# Minibinder substitutions against an actinomycete serine hydrolase

A glutamate on a helix of the target stood out at this site: in the starting model, binder leucines lay against it while a binder arginine paired with its charge. The target was a serine hydrolase family protein from Actinomycetes, possibly a single domain of it, and the binder was a 66-residue minibinder. All structures were computed, and effects on binding were estimated from those models rather than measured.

Target sequence: MISRAAHQRAVIIHGFGATPQDHWFDWLADQLEADGIPTAVPALPNPLDPDPNRWEQAVAAELGTPDEHSIVVAHSLGCLTLVRYLRSLPDPWQLGTLVLVSGFLERLPALPELDGYIGDGCDVEGLQVRIRRLVVIRSDEDPFVPPALTDHVADLLGVPVRVVPGAGHFLASDGITAVPAVYEAITG

Starting binder: MKTTAERIEEFRAMGFADDQLRLALILFLLAERKGYSDDSPLSAEGIYERLLPIFTPAQARRARRQ

Folding the sequences together gives this model.
């Protein structure tokens, strides 16, 4: 009766300056909970002036060692934090589903405040072999993250990009308080 | 010398959404704490120059969706 969903758990990783209640995170968590998938949206520490080590520790505390039943959705700077954490894990591990929304591994001209956090990014080559379902999502235009930078993430991970027109940076101020494309990437 | 509060009021008067105002506030407060020089792109003036063309006023967003 409760078959596929009975063993799944999800974690949603927010980005710079956000809280777990921002944008679409609550909406997605509610949808997944309604499907019987326990979902956490950890509040990453000091989001107005984030520290890479503390953010990775918060991800580690919530996610631990993933397995084929684990689902992770990350937004923006949270994508870099997450892939850094996954890269740090000792082999072997697996991750059931990873959805990266507006992700980047390179410095952003619009937000030089993040240059210290971003540094040299993350070497993600080969990471995809441990991830059963990997989806990279972006808008057609993003004033903070040039689309080419998210395309480069998808390229390095060996997956196509899914484009959601008109989503901007997937913020509430862009009109994005629900993300059917992300939900479909998880459930489809 | 404008305060952070005065700068946020200018953005609000332009019709920017609450999320945009929060981001602007975050960056201005960070600049205050870090003490960036006035000619740095990370200063309050640099923030203003970077964010102003990026933000879309609420009225323009509604017109664009029509």

Binder helix 2 supplied much of the starting interface. Its L23, I26 and L27 gathered around target F16, while its R22 and R33 formed salt bridges with target D22 and D49, respectively. Binder A17, D19 and Q20 met target S173. Binder L42, in a loop, and R50, in helix 3, lay against target P112 and E113.

Each candidate carried one substitution in the template, meaning the best design at that point.

## R50K

R50K was predicted to bind much worse than the starting design. Binder R50 had hydrogen-bonded to the backbone of target A110, rested against P112 and formed a salt bridge with E113. With lysine, the binder could not be placed reliably. Lysine keeps the positive charge but lacks the broad guanidinium group, which may have been needed to reach the backbone and the carboxylate together.

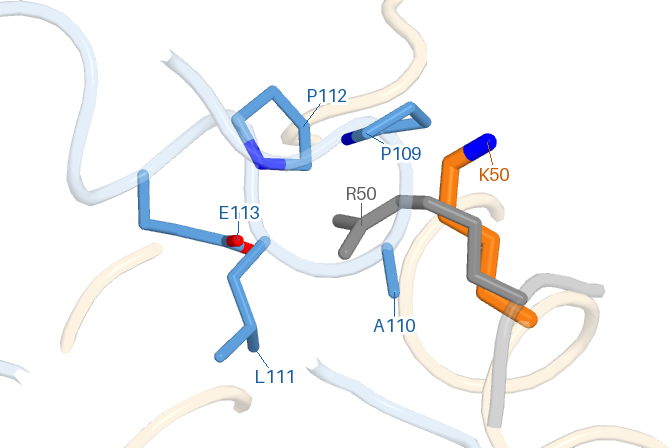
R50K laid onto the template's pose near target P109 through E113, with the old side chain gray, the new one orange and target residues blue. In every panel, a dashed line is a polar contact in that particular model; only those that persist from model to model count as bonds in the text.

## K34Y

K34Y, in helix 2, ranked far lower than the template. Binder K34 had made no consistent contact with the target, yet a bulky aromatic ring in its place left the complex without a dependable arrangement. The contacts did not explain this result.

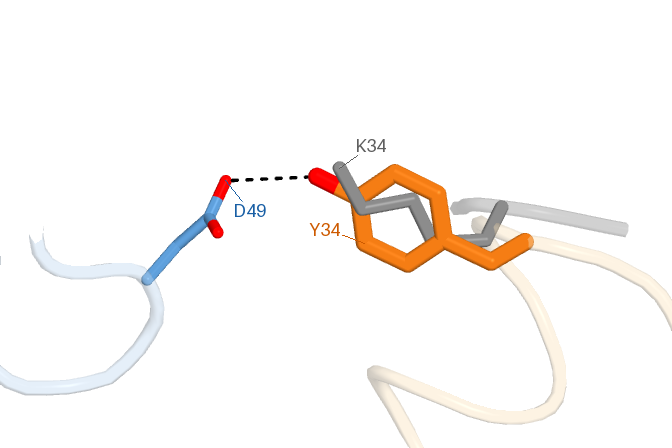
Binder substitution K34Y, shown with target D49.

## F55M

The predicted effect of F55M was strongly negative. Binder F55, in helix 3, had only grazed target F144, and the methionine candidate had no well-defined binding position. So slight a contact seemed too little to account for the loss. The rigid ring may instead have supported the binder's own packing in a way that flexible methionine could not.

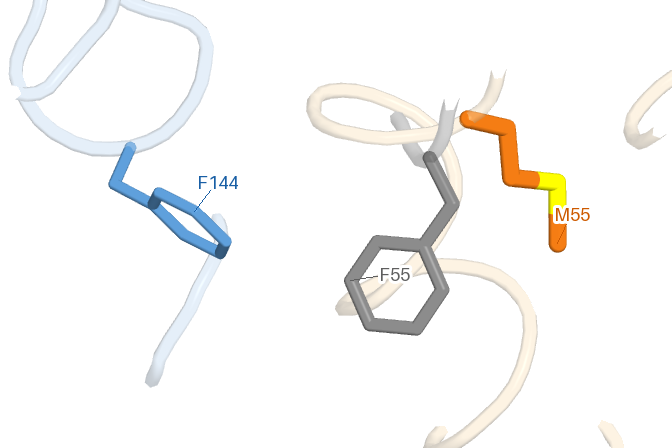
F55M overlaid on the template's pose beside target F144.

## D19T

D19T was predicted to weaken binding greatly. In helix 2, binder D19 had nestled against target H23 and S173, with hydrogen bonds to H23 and to the backbone of A172 and S173. The threonine model was too uncertain to assign contacts. Threonine is polar but neutral and branched near the backbone, so it probably could not reproduce the fit of a small carboxylate among these hydrogen-bonding partners.

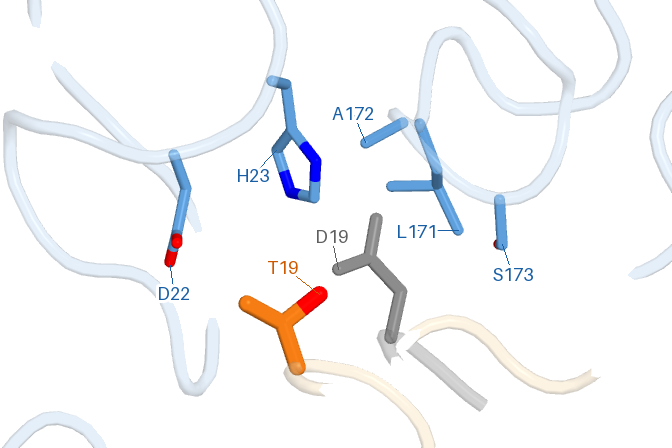
D19T placed on the template's pose, with target D22, H23, L171, A172 and S173.

## R33E

The charge reversal R33E ranked lower than the template. Binder R33 had reached from helix 2 to form a salt bridge with target D49, and no trustworthy pose emerged with glutamate. An acidic side chain cannot make that pairing with aspartate, which plausibly contributed to the decline.

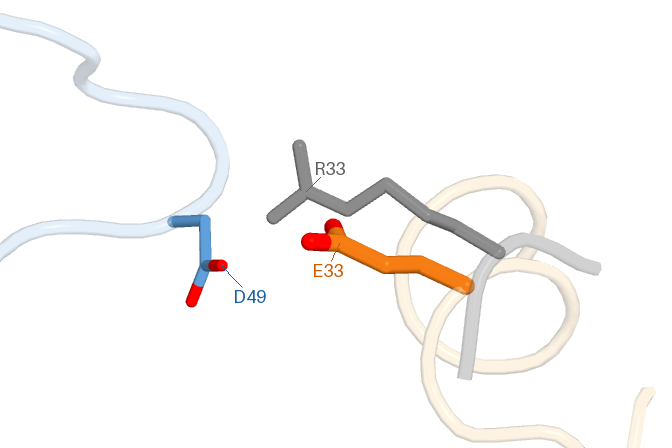
Binder substitution R33E and target D49.

## L27N

With L27N, the design was predicted to bind far worse. Binder L27, in helix 2, had packed against target F16 and E113, whereas the asparagine candidate found no settled placement. Asparagine is fairly close to leucine in size, but its polar amide was probably a poor partner for the target's phenyl ring and the hydrocarbon part of its glutamate.

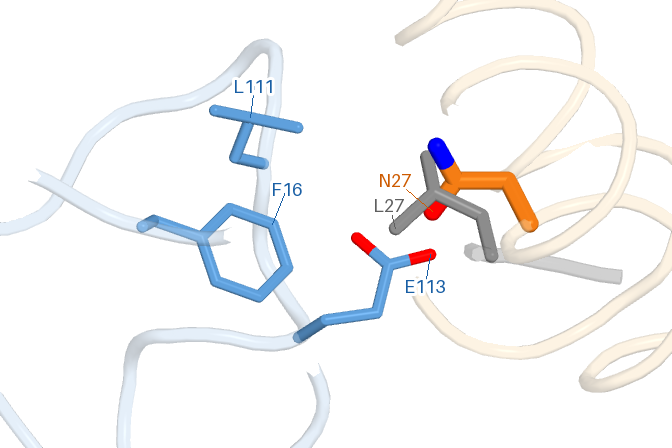
L27N superimposed on the template's pose near target F16, L111 and E113.

## R61Y

R61Y, in helix 3, had a large negative predicted effect. Binder R61 had no persistent target partner in the template, and the tyrosine candidate could not be positioned with confidence. The substitution exchanged a flexible cation for an aromatic ring, but no contact in the starting model accounted for the drop.

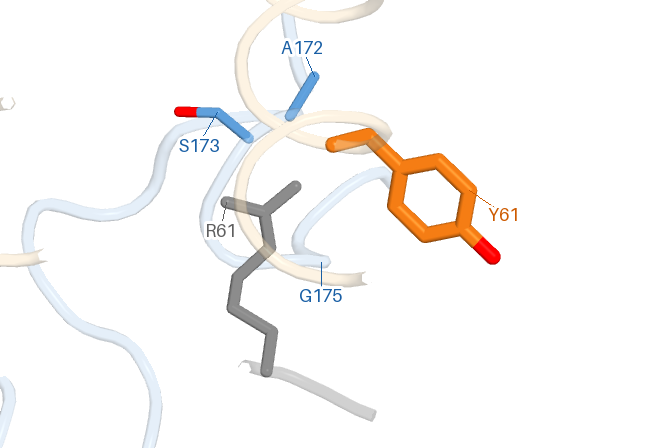
R61Y laid onto the template's pose, with target A172, S173 and G175.

## R33G

R33G ranked far below the template. Removing the side chain eliminated the group that had paired with target D49, and the binding mode became uncertain. Both substitutions at binder position 33 thus gave up the positive charge and lost ground. Glycine may also have loosened helix 2, since it favors helices much less than arginine or glutamate does.

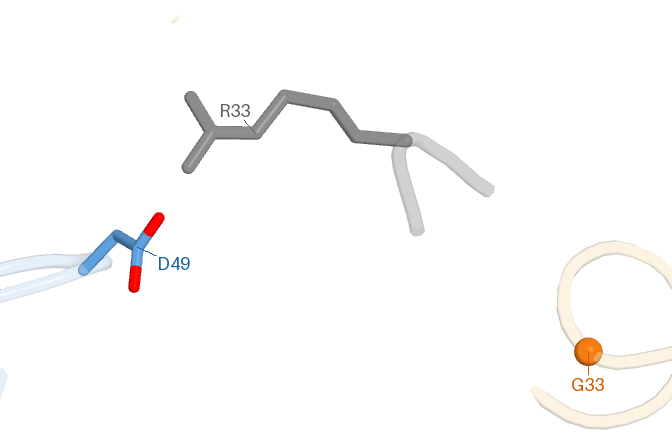
R33G overlaid on the template's pose next to target D49.

## I47L

I47L was predicted to weaken binding sharply. Binder I47, in helix 3, had made only glancing contact with target E113, and its isomer leucine yielded no reliable complex. The interface offered little explanation, although moving the side chain's branch point could have disturbed packing within the binder.

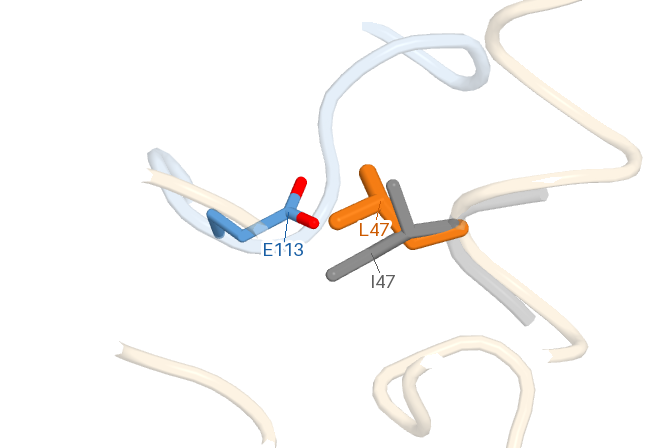
Binder substitution I47L, shown with target E113.

## I54L

The I54L candidate was predicted to bind much worse. Binder I54, further along helix 3, had sat against target P143 and F144, while the leucine version had no clear docking position. Because both side chains are hydrophobic and equal in size, the result suggested that shape mattered against these target rings.

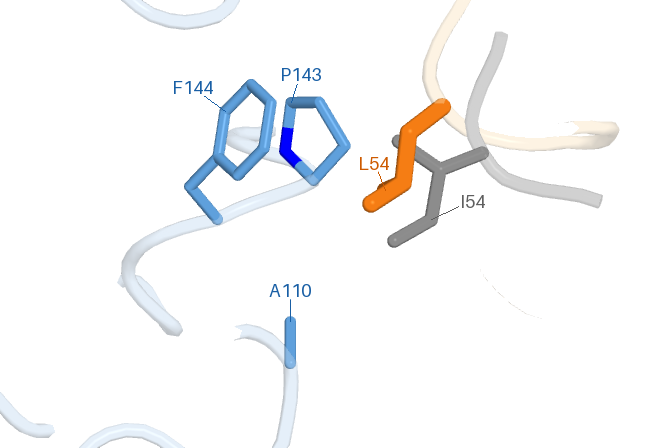
I54L with target A110, P143 and F144.

## R50P

For R50P, the predicted effect was strongly negative. Proline could offer neither the arginine's hydrogen bond to the backbone of target A110 nor its salt bridge with E113, and no convincing pose was found. Proline may also have distorted helix 3. Since helix-compatible lysine fared badly too, the simplest shared explanation was the loss of arginine's particular contacts.

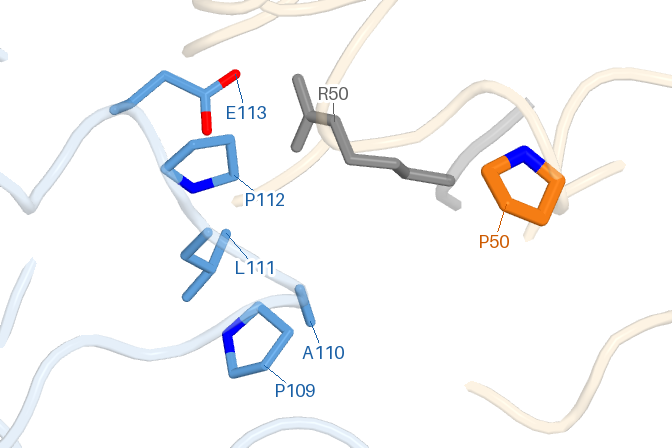
R50P placed on the template's pose beside target P109 through E113.

## L27F

L27F ranked much lower than the template. Where binder L27 had fitted against target F16 and E113, phenylalanine left the binder's placement unresolved. The ring preserved hydrophobic character but may have been too large or too flat for the space. Taken with L27N, this pointed to a preference for a medium-sized aliphatic side chain.

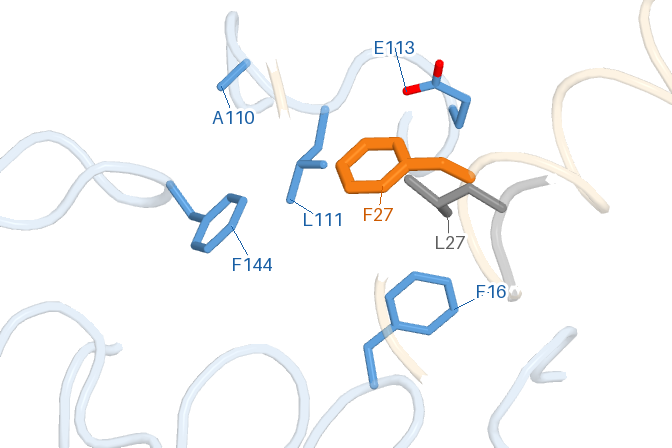
L27F among target F16, A110, L111, E113 and F144.

## L30M

L30M was predicted to bind far better than the starting design and replaced it as the template. Binder L30, in helix 2, had touched target D49 and E113, and methionine retained only the E113 contact.

The gains appeared in helix 3. Binder R61 now lay against target G166 and formed a salt bridge with D174, while binder R62 hydrogen-bonded to the backbone of target S173. Meanwhile, binder D19 lost its hydrogen bonds to target H23 and the A172 backbone, and binder I26 lost contact with target G17. The unbranched, flexible methionine may have let the binder settle so that helix 3 engaged, though the contacts at position 30 alone did not explain the gain.

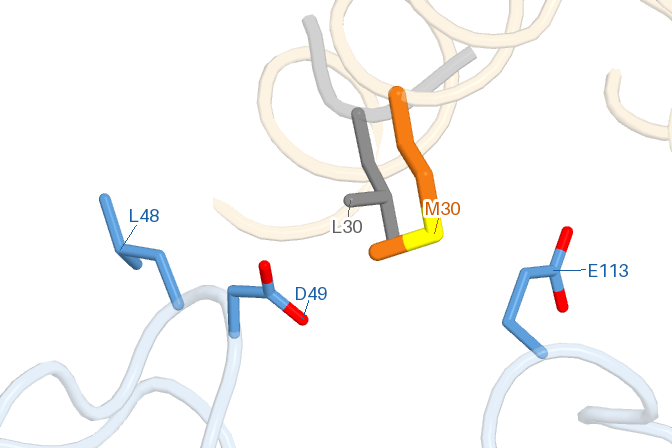
L30M with target L48, D49 and E113.

## D19F

D19F, made in the L30M template, was predicted to weaken binding severely and was not kept. In that template, binder D19 had rested against target H23 and S173 and hydrogen-bonded to both the side chain and backbone of S173. Phenylalanine instead lay against target G17, A18, H23 and L171, and the binder shifted. Binder I26 and L27 both lost target F16, and binder R61 lost target G166.

The new packing apparently did not repay the lost hydrogen bonds and the displacement. As with D19T, the position seemed best suited to a compact carboxylate.

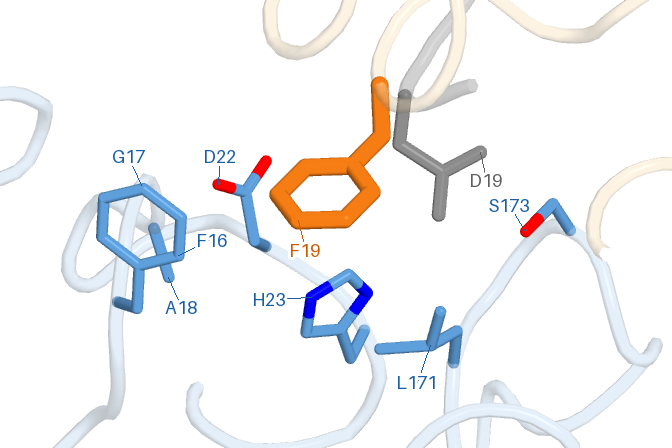
D19F with target F16, G17, A18, D22, H23, L171 and S173.

## I26G

I26G ranked higher than the L30M template and was carried forward. Binder I26, in helix 2, had packed against target F16 and L48, whereas glycine only brushed L48. Binder R61 also lost its contact with target G166. These losses did not explain an improvement. Removing a branched side chain may have eased crowding near the target loops, but that remained conjecture.

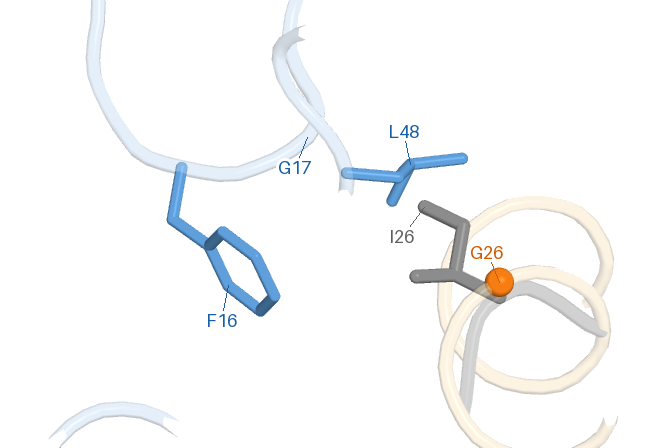
I26G with target F16, G17 and L48.

## The I26G/L30M design

The best design overall was I26G/L30M, which was predicted to bind far better than the start.

Final binder: MKTTAERIEEFRAMGFADDQLRLALGLFLMAERKGYSDDSPLSAEGIYERLLPIFTPAQARRARRQ

Its interface was modelled with confidence. Binder M30 touched both target D49 and E113, and binder R22 hydrogen-bonded to the backbone of target G17 while keeping its salt bridge with D22. In helix 3, binder R61 paired with target D174, and binder R62 bonded to the backbone of target S173. Binder R65 bonded to the backbone of target P165 and lay against G175 and I176.

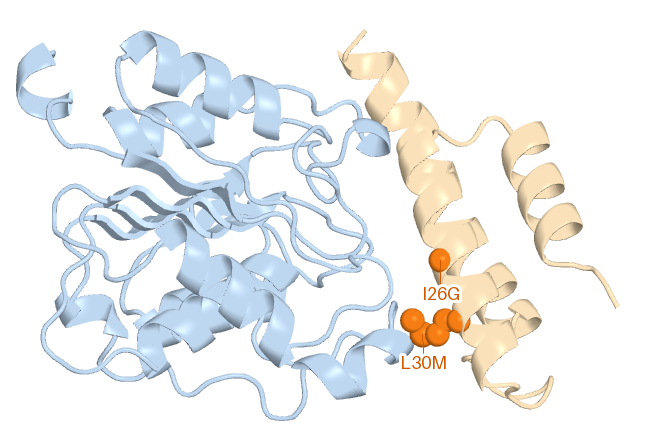
The final complex, with the target pale blue, the binder pale orange and the substituted positions of I26G/L30M as orange spheres.

## What this target wanted from a binder

The predictions favored a closely fitted aliphatic center: binder L23 and L27 on target F16, binder I54 on target P143 and F144, and binder L42 on target P112 and E113. Methionine was preferred to leucine at binder position 30 and, with that methionine present, glycine to isoleucine at position 26.

Around this center, the favored models placed arginines opposite acidic residues, with binder R22, R33, R50 and R61 meeting target D22, D49, E113 and D174, respectively. Binder D19 supplied a small hydrogen-bonding group at target S173, and binder R62 and R65 reached the target backbone. Binder positions 22, 23, 42, 62 and 65 were never varied, so their roles rested on modelled contacts alone.

The predictions disfavored giving up arginine at binder positions 33, 50 or 61, threonine or phenylalanine at 19, and an amide or aromatic side chain at 27. They also argued against assuming that a conservative exchange such as I54L was safe, or that binder residues with little target contact, such as K34, I47 and F55, were free to change.